# Shaping an antibody against a TfoX N-terminal domain

This site mixes exposed aromatic and methionine side chains with positively charged lysines and arginines. A binder has to cover the greasy surface while leaving those charges either water or a polar partner. The target is a TfoX N-terminal domain-containing protein from Chloroflexota, and the binder is an antibody Fv.

Target sequence: MPEMPKFTKSSAEVVERFRAALDRHAAPDLVLKPMFGYQCAWINGNMATGLFADEWWVRVSEPDRDALLALPGAHPFEPMPGRSMGRYVVLPPDVAAGTADLDAWLTKAFEFTRSMPPKVK

Starting design: VH: EVQLVESGAEVKKPGSSVKVSCMASGGTFDRSIFSWVRQAPGQGLEWMGGIATLFGLTNYAQKFQGRVTITADASTSTVYMELSSLRSEDTAVYYCARQEGDDDDFFYYDGLDVWGQGTTVTVSS VL: QSALTQPASLSGSPGQSITISCSGSSSDLGDNDDVSWYQQHPGKAPKLIIYDDSKRPSGVSDRLSGSKSGTTASLTISGLQAEDEADYYCSSIGIESFFVFGGGTKLTVL

Nothing here was made or measured; all structures and outcomes are computed. Antibody residues carry H: for the heavy chain or L: for the light, numbered sequentially along each; unprefixed residues are the target's.

At the start, H:Phe55 and H:Leu57 in the CDR-H2 loop cover a hydrophobic patch that includes target Met35, Phe36 and Phe52.

## H:Asp103→Glu

What does H:Asp103→Glu, a longer acid in CDR-H3, do?

Result: The modelled interaction is about the same. Neither side chain keeps steady contact with the target, so the extra reach probably has little to act on. The starting design stays.

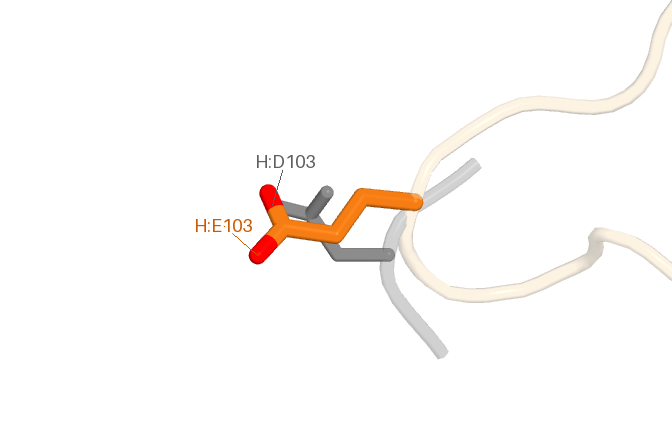
H:Asp103→Glu, with the old side chain gray and the new one orange; target residues, blue in close-ups, are too distant to appear here. Dashes in these pictures mark polar contacts in a single prediction; a bond that most other predictions lack is treated as absent in the text.

## H:Tyr109→Asn

How does H:Tyr109→Asn, trading a CDR-H3 ring for an amide, fare?

Result: The variant comes out roughly level in the prediction and is not kept. Tyrosine rests against target Lys121, whereas asparagine only grazes Lys33 and Pro34, suggesting that the ring's contact adds little.

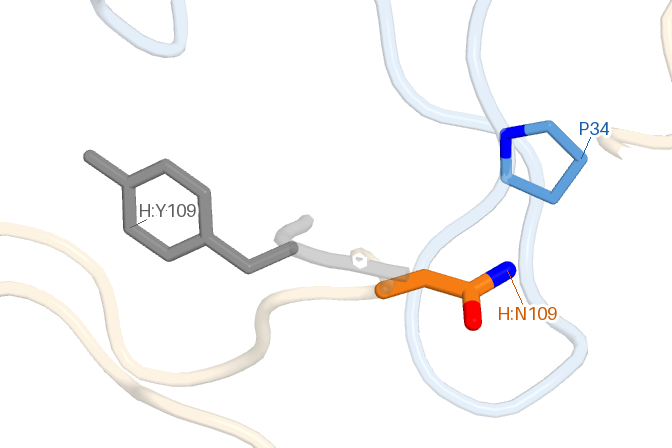
H:Tyr109→Asn near target Pro34, with the old binder overlaid on the new pose.

## H:Leu57→Asn and H:Asp105→Met

What happens when H:Leu57→Asn in CDR-H2 joins H:Asp105→Met in CDR-H3?

Result: The modelled interaction gets weaker, and both are dropped. The leucine lies against target Pro5, Phe36, Tyr38 and Phe52; the aspartate touches Trp42 and forms a salt bridge with Lys119. Losing either hydrophobic cover or charge could hurt, but the variant cannot be placed reliably, so its contacts are unknown.

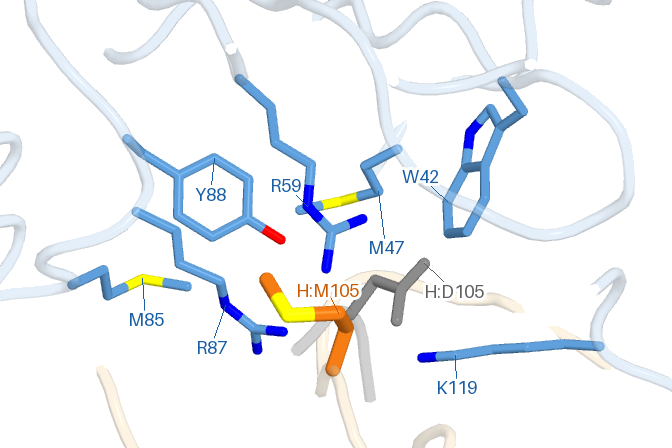
H:Asp105→Met among target residues including Trp42, Arg59, Arg87 and Lys119.

## L:Ile93→Glu

What comes of adding a charge to CDR-L3 with L:Ile93→Glu?

Result: This variant comes out ahead in the prediction and becomes the best design so far. Isoleucine has no steady target contact, and glutamate only brushes Pro34 and Phe36. Elsewhere, L:Ile95 trades Pro34 for Val15, H:Phe107 reaches Gly45, and H:Asp110 meets Lys33, which loses its salt bridge to L:Asp34. The benefit may therefore be indirect, through resettled loops.

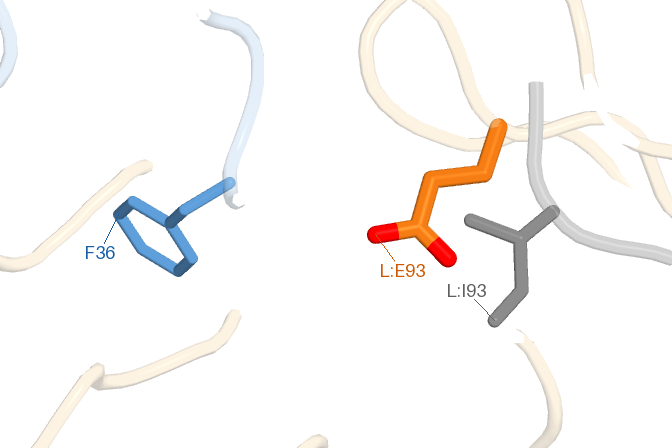
L:Ile93→Glu beside target Phe36.

## H:Ile33→Val and L:Phe98→Leu

How do two smaller hydrophobic residues, H:Ile33→Val and L:Phe98→Leu, compare?

Result: The pair falls behind in the prediction and is set aside. In CDR-H1, valine touches target Phe36 as isoleucine does. In CDR-L3, leucine keeps Phe36 but lacks the ring's contacts with Phe7 and Gly37. That reduced cover is a plausible cause, though the substitutions are not tested separately.

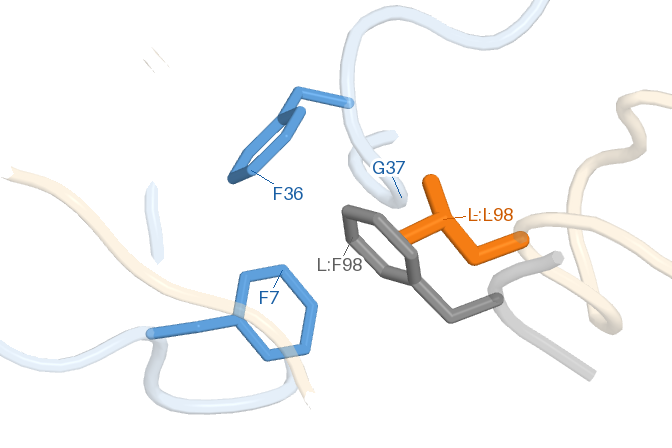
L:Phe98→Leu with target Phe7, Phe36 and Gly37.

## H:Gly50→Leu and H:Thr58→Asn

What follows from H:Gly50→Leu and H:Thr58→Asn, both in CDR-H2?

Result: The modelled interaction gets far weaker, and neither is kept. Beforehand, the glycine skims target Phe36 and the threonine's backbone hydrogen-bonds to that of Phe7. No dependable pose emerges for the variant. Leucine may crowd a space suited to glycine, but a role for asparagine cannot be excluded.

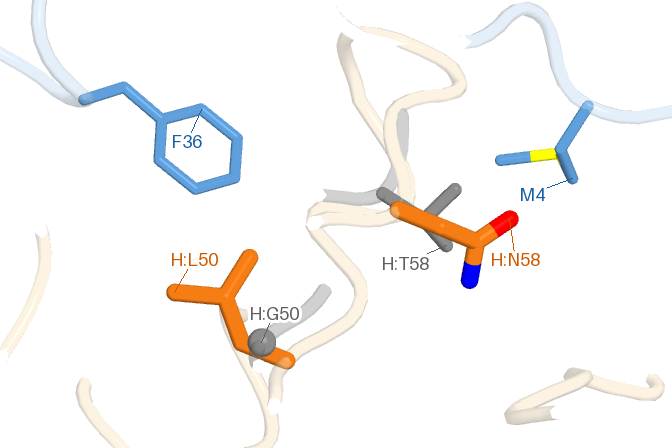
H:Gly50→Leu and H:Thr58→Asn with target Met4 and Phe36.

## H:Thr58→Ala

What does trimming the side chain with H:Thr58→Ala do?

Result: The modelled interaction gets stronger, and alanine joins L:Glu93 in the best design so far. The backbone hydrogen bond to target Phe7 gives way to faint contact with Pro5, Phe7 and Phe36. L:Glu96 gains a backbone hydrogen bond to Lys9, while H:Phe107 and H:Asp110 lose their packing against Gly45 and Lys33. These contacts do not readily explain the gain.

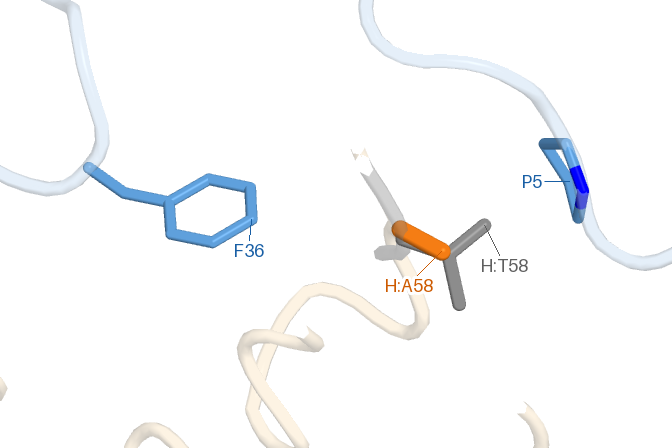
H:Thr58→Ala near target Pro5 and Phe36.

## H:Ala58→Tyr and H:Asp110→Asn

How does H:Ala58→Tyr fare alongside H:Asp110→Asn in CDR-H3?

Result: Together they come out ahead in the prediction, and both enter the best design so far. Where alanine makes only faint contact, tyrosine lies along target Met4, Pro5 and Lys6, with backbone-to-backbone hydrogen bonds to Pro5 and Phe7. H:Gln65 gains a hydrogen bond to Lys6. Position H:110 gives up a salt bridge with Lys33 and just grazes Lys121. Securing the target's N-terminal stretch looks the likelier explanation, but neither substitution is isolated.

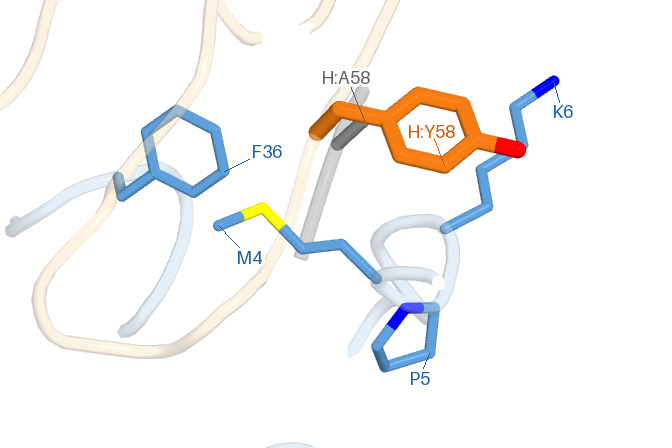
H:Ala58→Tyr with target Met4, Pro5, Lys6 and Phe36.

## L:Ile95→Glu

What is the effect of another CDR-L3 acid, L:Ile95→Glu?

Result: The variant comes out far behind in the prediction, so isoleucine stays. It nestles against target Val15, Tyr38 and Gln39, whereas glutamate hardly reaches Arg19, Gly37 and Gln39. The salt bridge from L:Asp31 to Arg19 also disappears. The acid probably sacrifices nonpolar packing without finding a charged partner of its own.

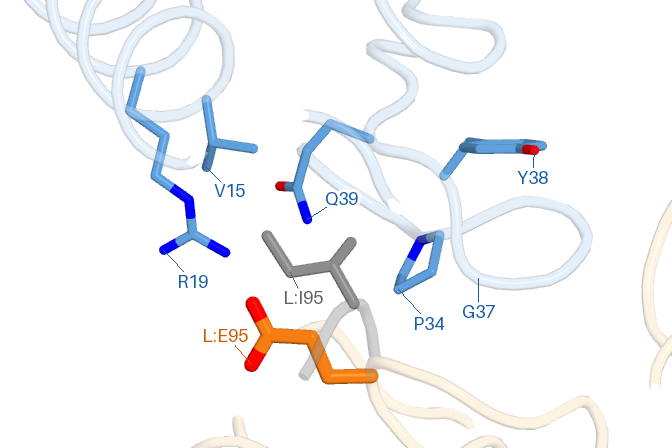
L:Ile95→Glu among target residues including Val15, Arg19, Tyr38 and Gln39.

## H:Asp105→Gln

What happens when H:Asp105→Gln replaces an acid with a longer, neutral amide?

Result: The modelled interaction becomes much weaker, and aspartate is retained. In the best design so far, it forms a salt bridge with target Arg87. Glutamine instead hydrogen-bonds to Arg59 and the backbones of Gly45 and Met47, while light-chain bonds to Arg19 and Gln39 vanish. The new hydrogen bonds apparently cannot make up for these losses.

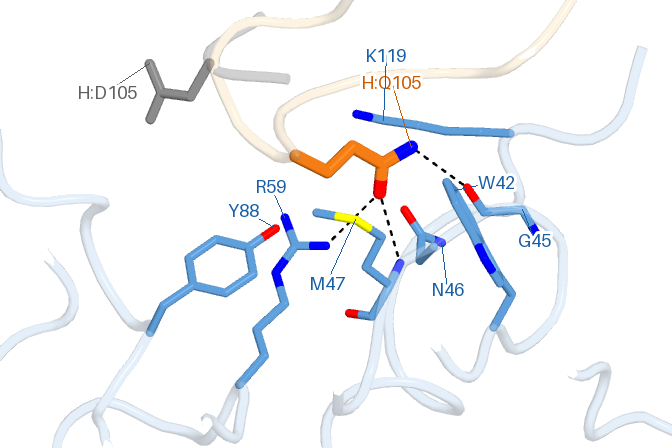
H:Asp105→Gln near target Gly45, Met47, Arg59 and Lys119, with the old binder overlaid on the new pose.

## H:Asn59→Tyr

How does an added ring in CDR-H2, H:Asn59→Tyr, compare?

Result: It lands far behind in the prediction and is dropped. Tyrosine keeps asparagine's contact with target Phe7 and adds Phe36. However, H:Gln65 loses its hydrogen bond to Lys6, and L:Asp31 and L:Asn32 lose their bonds to Arg19. The bulkier residue may buy local contact by disturbing the wider fit.

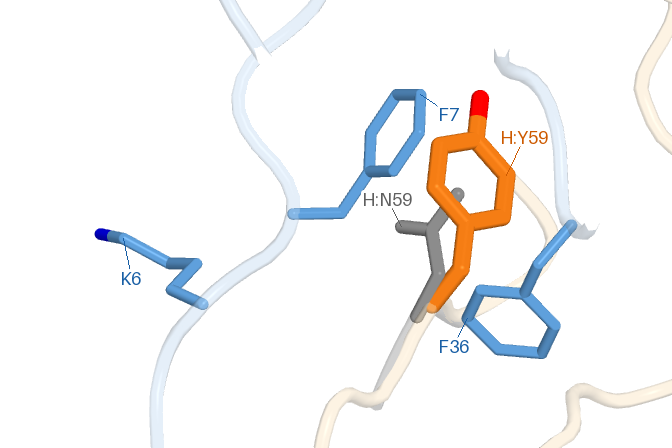
H:Asn59→Tyr with target Lys6, Phe7 and Phe36.

## H:Asp105→Gln and H:Phe107→Leu

What does H:Asp105→Gln do when combined with nearby H:Phe107→Leu?

Result: The modelled interaction is far weaker than for the best design so far, and neither is carried forward. Glutamine again exchanges the salt bridge to target Arg87 for a hydrogen bond to Arg59. Phenylalanine touches Met35, while leucine sits against Trp42 and Lys119. Since glutamine alone causes a large predicted loss, leucine's own effect is unclear.

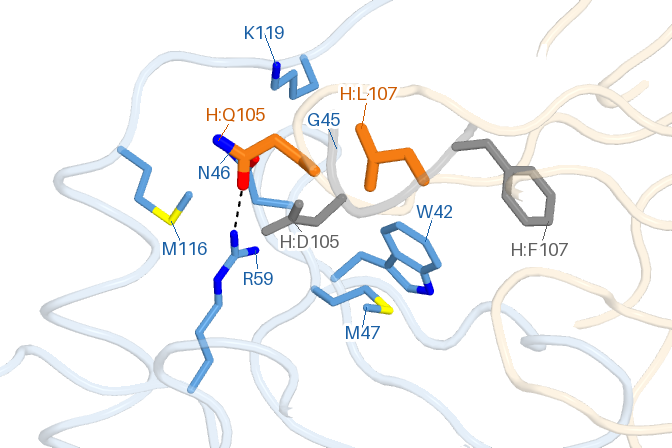
H:Asp105→Gln and H:Phe107→Leu near target Trp42, Arg59 and Lys119, with the old binder overlaid on the new pose.

## L:Gly94→Met

What comes of adding a CDR-L3 side chain with L:Gly94→Met?

Result: The prediction puts this variant far behind, and glycine stays. Both residues merely brush target Pro34 and Gly37. Elsewhere, some heavy-chain packing appears, but H:Leu57 leaves Tyr38 and the light-chain bonds to Arg19 break. Local contacts do not explain the loss; glycine may permit a loop shape that methionine disfavors.

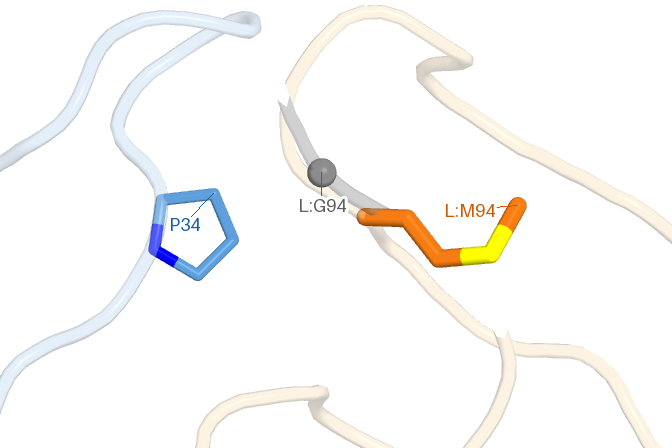
L:Gly94→Met beside target Pro34.

## H:Ile33→Ser

How does a small polar residue in CDR-H1, H:Ile33→Ser, fare?

Result: The modelled interaction gets much weaker, so isoleucine remains. Serine still touches target Phe36, but the pose shifts: H:Phe55 leaves Pro79, H:Leu57 leaves Pro5, and L:Asp31 loses its salt bridge to Arg19. Isoleucine's hydrophobic bulk against Phe36 may help position the whole antibody.

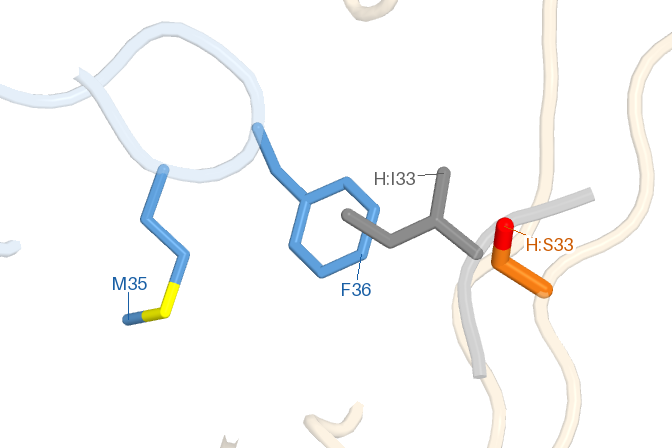
H:Ile33→Ser with target Met35 and Phe36.

## The final design

The best design overall carries L:Ile93→Glu, H:Thr58→Tyr and H:Asp110→Asn. It comes out far ahead of the start in the prediction, with moderate confidence in its modelled interface.

Final sequence: VH: EVQLVESGAEVKKPGSSVKVSCMASGGTFDRSIFSWVRQAPGQGLEWMGGIATLFGLYNYAQKFQGRVTITADASTSTVYMELSSLRSEDTAVYYCARQEGDDDDFFYYNGLDVWGQGTTVTVSS VL: QSALTQPASLSGSPGQSITISCSGSSSDLGDNDDVSWYQQHPGKAPKLIIYDDSKRPSGVSDRLSGSKSGTTASLTISGLQAEDEADYYCSSEGIESFFVFGGGTKLTVL

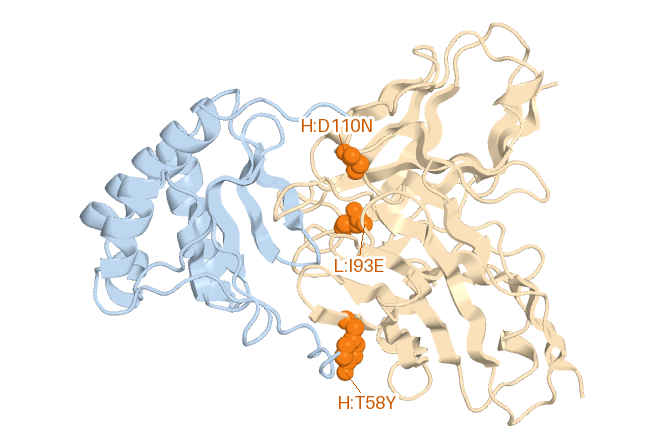
The final complex, with the target pale blue, the binder pale orange and side chains that differ from the start as orange spheres.

## What this target wants from a binder

The predictions favor hydrophobic cover around target Phe36, supplied by H:Ile33, H:Phe55, H:Leu57 and L:Phe98, with nonpolar L:Ile95 against Val15 and Tyr38. In the final model, aromatic H:Phe106 also covers Met47, Trp57, Met85 and Tyr88, though neither it nor H:Phe55 is varied. Glutamate is favored at L:93, perhaps indirectly. Tyrosine at H:58, tried only together with H:Asn110, provides packing and backbone pairing along the target's N-terminal stretch.

Around that core, the predictions favor acids facing basic residues, most directly H:Asp105 with Arg87. L:Asp31 pairs with Arg19, L:Asp52 with Lys33 and L:Glu96 with Lys9. The Arg19 bridge repeatedly disappears in variants predicted to be far weaker, although it may be a sign of good fit rather than its cause.

The predictions argue against polar replacements at H:Ile33 or L:Ile95, neutralizing H:Asp105, and adding bulk at H:Asn59 or L:Gly94, even when new contacts appear.